The target is a DUF1801 domain-containing protein from Burkholderiales.

Target sequence: MPATYAAIKRAVIDVVDDFASKDDVVDNYKPSGGKLYDAKTKLITLYINDPVLAMMPIRFNKALRKVAGSGWKNVGSLDLMKKKTIGDLIKLACSAAKVTVSAGEPT

Starting nanobody, numbered sequentially like the target: QVQLVESGGGLVQPGRSLRLSCAASGYTFSRYPMAWYRQAPGKQRELVASIFKSGFTTYADSVKGRFTISRDNGKNTVYLQMNSLKPEDTAVYYCNVLFTNYWGQGTQVTVSS

Modelled complex:
């Protein structure tokens, strides 16, 4: 199936949840708001700082390759360490997967 | 309070196996990534293996294919299966809640002929 914002967002949230020191990011996330976490949530509030982001590429690339397919270009530690919010990670993943983000798709 | 207690270290001959255990308490074990580090005399402590909530694992290049990290959330325990042990694996092995300053006291592993 072709890559979509929804599939990329879900894969990013799964990765964030794996690295977060907070309860259940997956079930408490809504990109547009109205739940505990959204696209504007700062990664540092989940205790995802630069050392954590530096370890993320293998897991991030593996998860995103599954939903974006063989055209996925791996991101590196430096790409991830520049990101501050969950939405920033989704935007990075959409860009790397060449998925256009529409106005109703928060990042 | 967080407690990590390692066990299973000892003296073994090269080529043999050991299984380390780390019993954890005082926190929600299943929600945190866990790691094994080791420190040989005169060297810096190094990450050996890590395991995340999803089951995702990482290994130092020097131990890939020989060591396996696993966890049992029902027993609040993380394991390190160490196969094909070499003298250079001689170190104190520490259990750690990854990305935190919570450490066990360590268990000595000595690989010597």
């Amino acid at each position: 199936m072709p890559a979509t914002y929804a599939a990329i967002k879900r894969a990013v949230i799964d990765v964030v949840d794996d690295f977060a020191s907070k309860d259940d990011v997956v079930d408490n996330y809504k990109p547009s708001g109205g739940k505990l976490y959204d696209a504007k949530t700062k990664l540092i509030t989940l205790y995802i700082n630069d050392p954590v982001l530096a370890m993320m590429p293998i897991r991030f690339n593996k998860a995103l390759r599954k939903v974006a397919g063989s055209g996925w270009k791996n991101v590196g530690s430096l790409d991830l360490m520049k990101k501050k919010t969950i939405g920033d990670l989704i935007k990075l993943a959409c860009s790397a997967a060449k998925v256009t983000v529409s106005a109703g798709e928060p990042t | 309070q967080v407690q990590l207690v390692e066990s299973g270290g000892g003296l073994v001959q090269p080529g043999r196996s050991l299984r380390l255990s780390c019993a954890a308490s005082g926190y929600t074990f299943s929600r945190y990534p866990m790691a094994w580090y080791r420190q040989a005399p005169g060297k810096q402590r190094e990450l050996v293996a890590s395991i995340f909530k999803s089951g995702f694992t990482t290994y130092a290049d020097s131990v890939k294919g020989r060591f396996t990290i696993s966890r049992d959330n029902g027993k609040n325990t993380v394991y390190l299966q160490m196969n094909s042990l070499k003298p250079e694996d001689t170190a104190v092995y520490y259990c750690n809640v990854l990305f935190t300053n919570y450490w066990g006291q360590g268990t000595q592993v000595t690989v010597s002929s």

All structures and binding outcomes below were computed, and none was measured.

## Mutant 1

Y32R, F52W and K53R made the modelled interaction much weaker than in the starting nanobody, the first reference. No reliable pose emerged. In the reference, CDR1's Y32 lay against target S21, while in CDR2, F52 covered target D18 and F19, and K53 formed a salt bridge with target D17. Bulkier side chains may have crowded this patch.

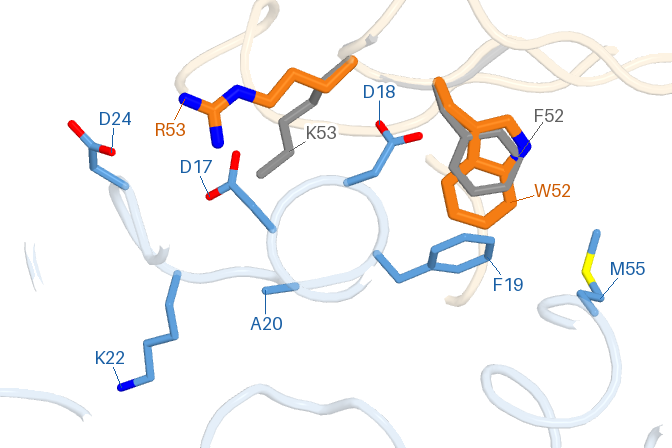
K53R and F52W overlaid on the reference pose near target D17, D18 and F19, with old side chains gray, new ones orange and target residues blue. Throughout, dashed lines are the polar contacts of just the one model drawn; the text goes by what most predictions agree on, which may be fewer bonds.

## Mutant 2

With F29I, K53H and N101G, the modelled interaction weakened sharply, and the binding mode was uncertain. Neither F29 in CDR1 nor N101 in CDR3 had touched the target consistently. That made K53H the likeliest cause, since histidine is shorter than lysine and mostly neutral, a poor substitute in the salt bridge to target D17.

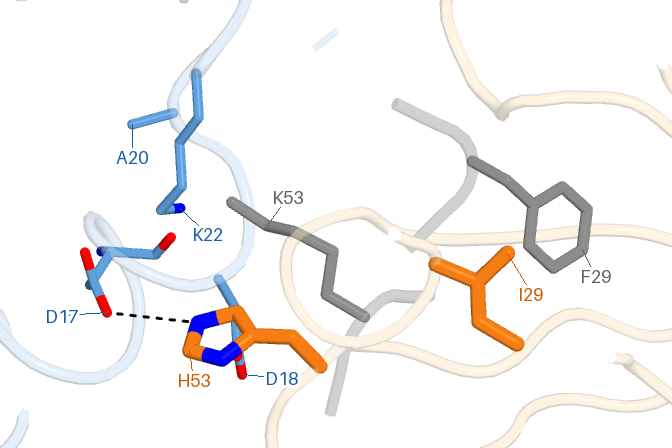
K53H and F29I, with target D17, D18, A20 and K22.

## Mutant 3

Y32Q, F56V and F99G gave a far weaker modelled interaction, without a dependable pose. Three aromatic rings went at once: Y32 from target S21, CDR2's F56 from target I58 and R59, and CDR3's F99 from target F19, V52 and M55. The combined loss of packing was probably too great.

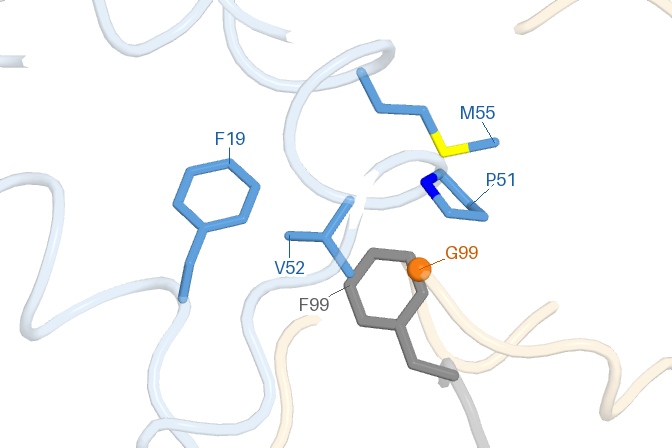
F99G beside target F19, P51, V52 and M55.

## Mutant 4

F29I, F99V and N101G strengthened the modelled interaction, and this mutant became the reference. V99 packed against target Y47 instead of the hydrophobic patch that F99 had used. Framework residue L47 now reached target M55, and K53 gained a hydrogen bond to the backbone of target K22. I29 and G101 made no lasting contacts. Their presence here added to the suspicion of K53H in mutant 2.

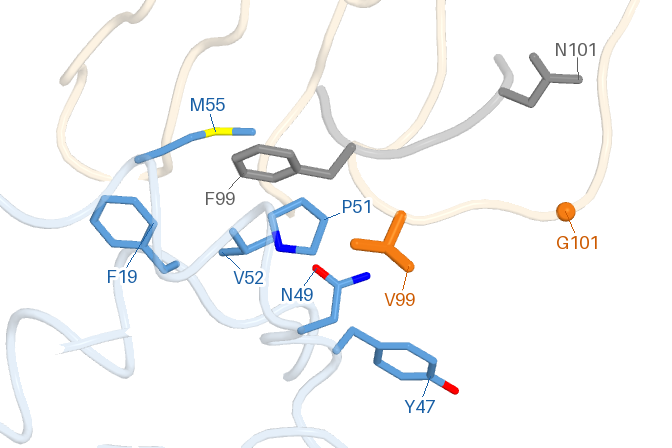
F99V and N101G, with target F19, Y47, V52 and M55.

## Mutant 5

The modelled interaction became much weaker with Y32Q, K53R and F56W, and no clear pose was found. In the reference, K53 paired with target D17 and hydrogen-bonded to the backbone of target D17, A20 and K22. Arginine keeps the charge, but its broad, flat tip may not fit where lysine's compact amine did. The other swaps could also have contributed.

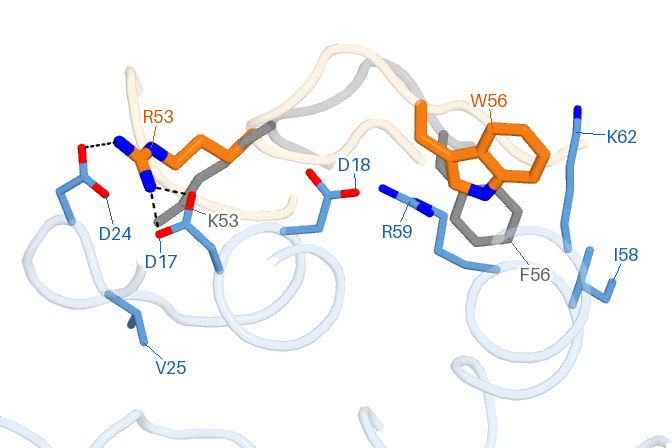
K53R and F56W near target D17, D18, I58 and R59.

## Mutant 6

K53R, F56S and V97L left the modelled interaction far weaker and the pose unresolved. Besides altering the lysine again, this mutant removed the ring that lay on target F19, I58 and R59, a surface that serine could hardly cover. V97 in CDR3 had only grazed target S21.

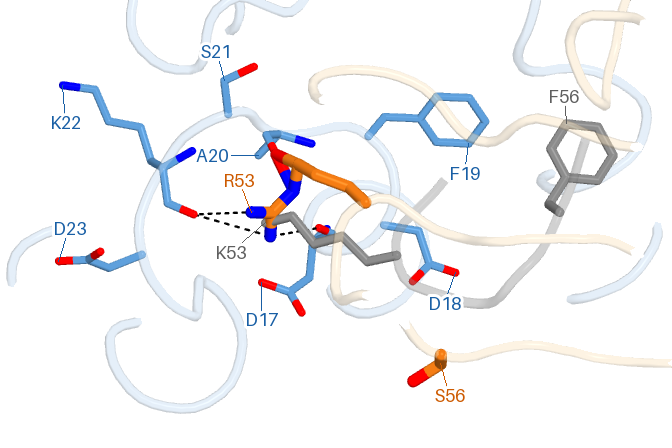
K53R and F56S, with target D17 through D23.

## Mutant 7

After S50T, F52Y and K53R, the modelled interaction was much weaker, with no trustworthy pose. S50 in CDR2 had just brushed target M55, and tyrosine added a hydroxyl to the ring lying over target D18 and F19. Every mutant replacing K53 had lost its pose, suggesting a need for lysine, although it was never swapped alone.

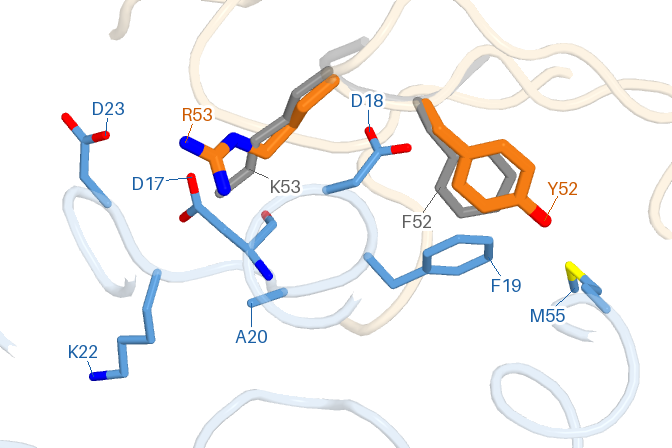
K53R and F52Y overlaid on the reference pose near target D17, D18 and F19.

## Mutant 8

P33G, S54D and V99S greatly weakened the modelled interaction, and the nanobody could not be placed reliably. CDR1's P33 had rested on target A20 and S21, and V99 on target Y47. S54 in CDR2 had hydrogen-bonded to target D18, which an aspartate would be expected to repel. Glycine may also have loosened CDR1.

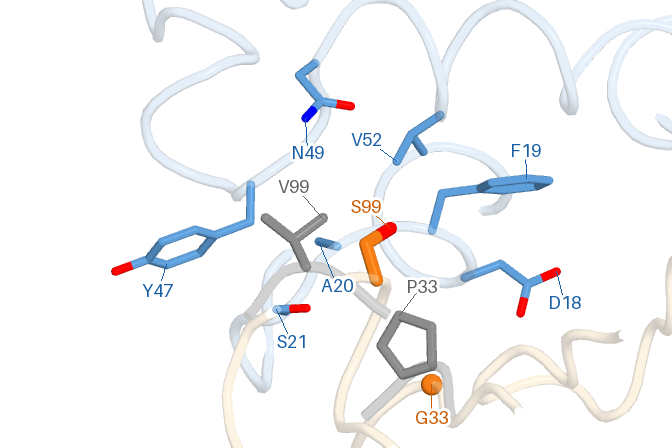
V99S and P33G overlaid on the reference pose near target A20, S21 and Y47.

## Mutant 9

Y32R, S50I and F52S produced a stronger modelled interaction and were carried forward as the new reference. R32 traded tyrosine's contact with target S21 for a salt bridge to target D23. I50 packed against target F19, V52 and M55, which serine had left largely untouched. S52 stayed against target D18 and F19 and added a hydrogen bond to D18. P33 also gained target F19, and L47 gained target P51 and V52. Shrinking residue 52 may have made room for isoleucine, though the swaps were not separated.

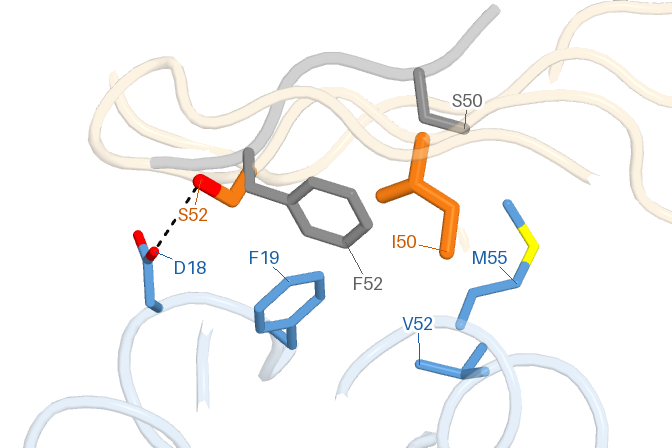
F52S and S50I against target D18, F19, V52 and M55.

## Mutant 10

F56W, V97L and V99L made the modelled interaction weaker. W56 kept target I58 and R59 and extended to K62, while L99 added target N49 to its contact with Y47. L97 retained a backbone hydrogen bond to target S21. The larger side chains touched more of the target, so the contacts did not explain the decline.

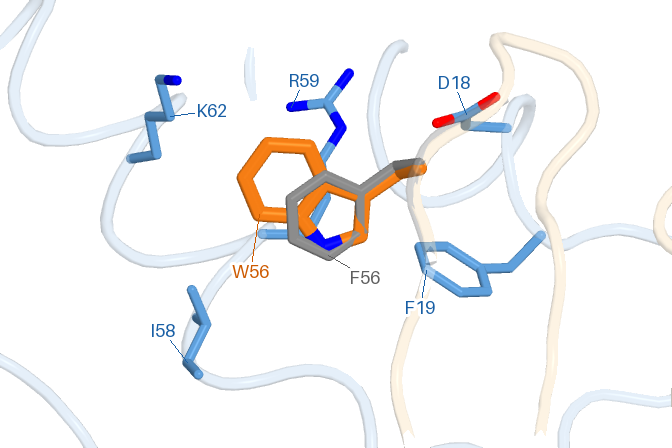
F56W beside target I58, R59 and K62.

## Mutant 11

A much weaker modelled interaction followed S52R, F56I and V99I, with no settled pose. Arginine could in principle pair with target D18, but may have been too long for the space serine occupied. F56I also took the ring off target I58 and R59, while V99I was a modest enlargement beside target Y47.

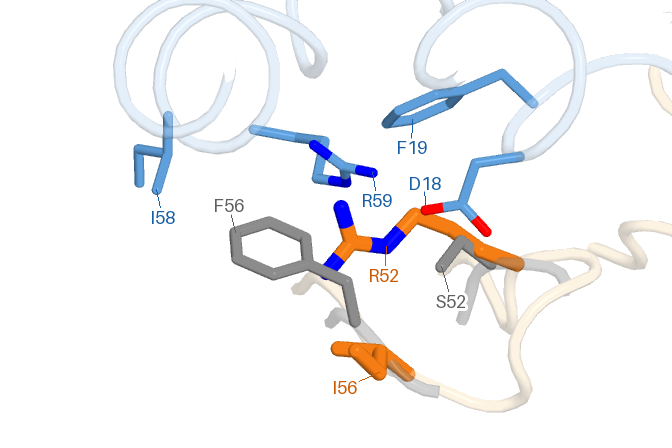
S52R and F56I near target D18, F19, I58 and R59.

## Mutant 12

With S52F, T58V and V99F, the modelled interaction weakened greatly. F52 could not keep serine's hydrogen bond to target D18, and V58 in CDR2 lost threonine's bond to the backbone of target M55. F99 left target Y47 for N49, P51 and V52. Meanwhile L47 lost target P51 and V52, and I50 lost target F19, suggesting that the restored rings displaced their neighbours.

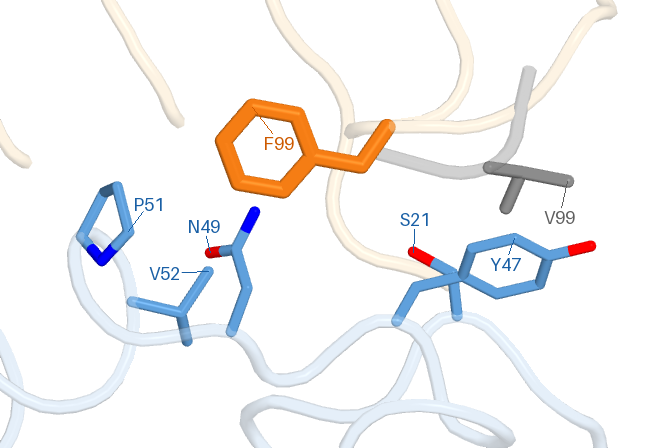
V99F among target Y47, N49, P51 and V52.

## Mutant 13

P33I, S52R and L98H resulted in a far weaker modelled interaction and an undetermined pose. P33 had fitted against target F19, A20 and S21, and CDR3's L98 against target V52. Arginine at binder position 52 again accompanied a lost pose, consistent with limited room there, though either other swap could have mattered.

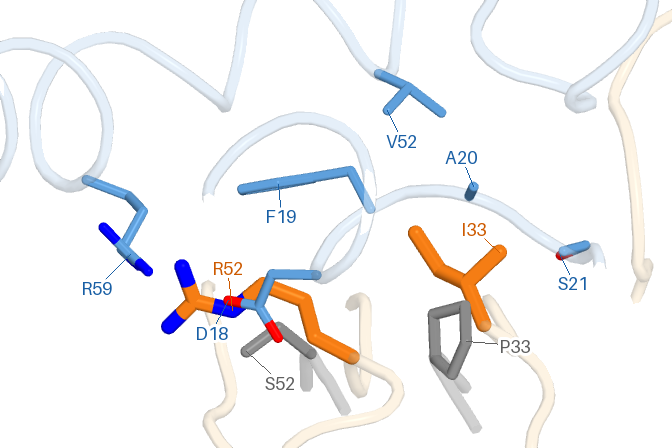
P33I and S52R near target D18, F19, A20 and S21.

## Mutant 14

The modelled interaction got weaker with S54N, F56Y and V99T. N54 preserved the hydrogen bonds to target D18 and packed against it. Y56 added contact with target F19 and a hydrogen bond to the backbone of target R59, and T99 stayed on target Y47. The contacts gave no clear reason, although burying more polar groups may have carried a cost.

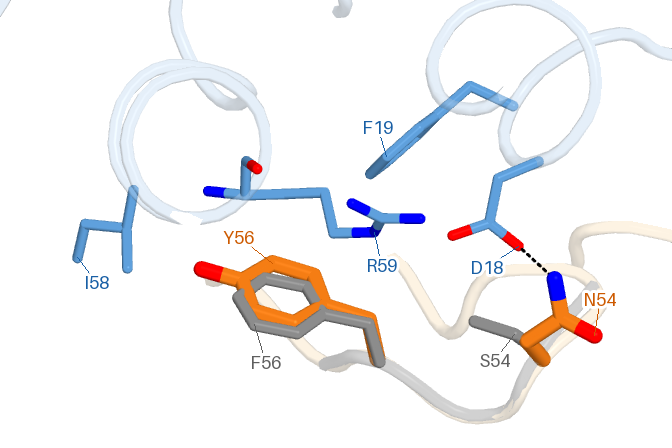
F56Y and S54N with target D18, F19, I58 and R59.

## Mutant 15

I50S, L98I and V99F made the modelled interaction much weaker. S50 only skimmed target M55, uncovering the hydrophobic patch that isoleucine had filled. I98 shifted from target V52 to Y47, and F99 had no consistent partner. L47 also lost target V52, and T58 lost its hydrogen bond to target M55. The result fitted an important packing role for I50.

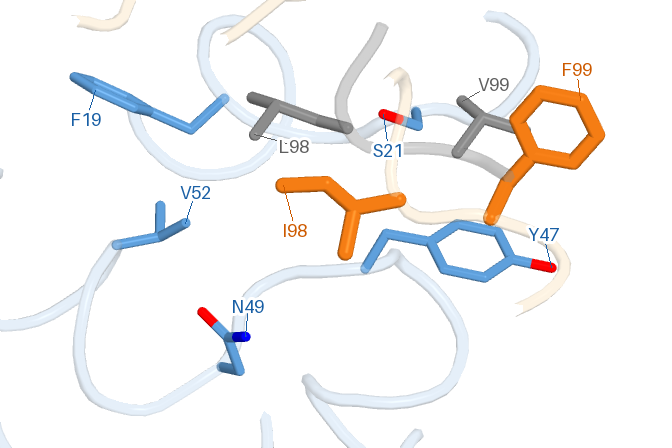
L98I and V99F near target Y47, N49 and V52.

## Mutant 16

P33T, S54T and Y59D sharply weakened the modelled interaction. T33 replaced proline's packing with hydrogen bonds to the backbone of target D18 and F19. T54 stayed bonded to target D18, and CDR2's residue 59 remained marginal to target M55. F56 gained target F19, but T58 lost its bond to target M55. The new polar contacts may not have compensated for proline's fit and rigidity.

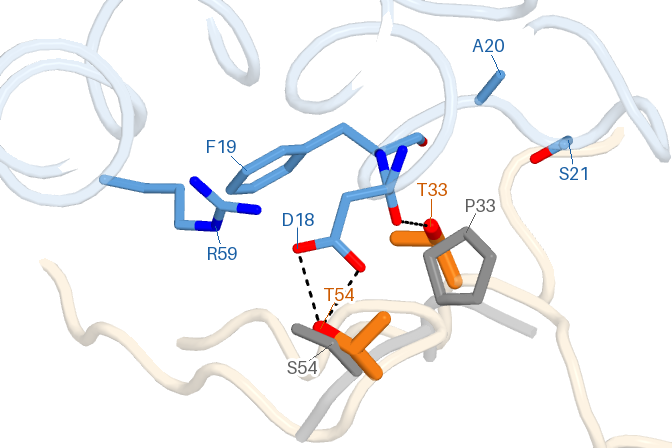
P33T and S54T beside target D18, F19, A20 and S21.

## Mutant 17

S52T, L98R and V99M gave a stronger modelled interaction, and all three were kept. T52 preserved serine's hydrogen bond to target D18 and its packing on D18 and F19. R98 packed on target Y47 instead of V52, while M99 both packed on Y47 and hydrogen-bonded to it through its own backbone. T58 gained target F19. Long, flexible side chains may suit the tyrosine ring, but no single swap could be credited.

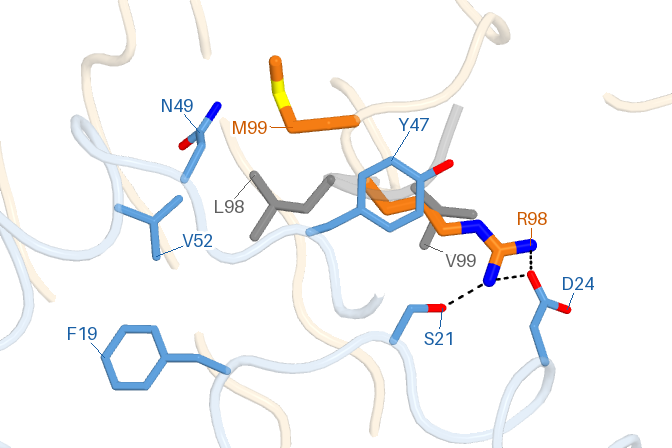
L98R and V99M near target Y47, N49 and V52.

## What the predictions favor

Mutant 17 was the best design overall, with a confident pose and a far stronger modelled interaction than the start. It carried F29I, Y32R, S50I, F52T, L98R, F99M and N101G.

Final sequence: QVQLVESGGGLVQPGRSLRLSCAASGYTISRRPMAWYRQAPGKQRELVAIITKSGFTTYADSVKGRFTISRDNGKNTVYLQMNSLKPEDTAVYYCNVRMTGYWGQGTQVTVSS

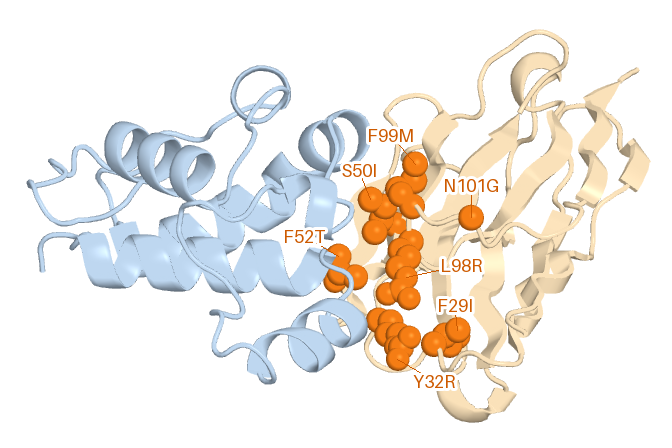
The final complex, with the target pale blue, the nanobody pale orange and side chains that differ from the start as orange spheres.

Along the target's acidic stretch, the predictions favored binder K53 for D17, R32 for D23, and small hydroxyl side chains at 52 and 54 for D18. Target F19, V52 and M55 favored aliphatic cover from binder I50, supported by L47 and by T58 with its hydrogen bond to the M55 backbone. Binder P33 sat on target F19 and A20, F56 on target I58 and R59, and R98 and M99 on target Y47.

Since swaps always came in threes, the cautions are inferences. The predictions argued against replacing K53, P33 or F56, placing an acid beside target D18, shrinking I50, or putting bulky side chains at binder 52 or phenylalanine at 99 in the improved interface. Extra contacts alone did not ensure stronger predicted binding.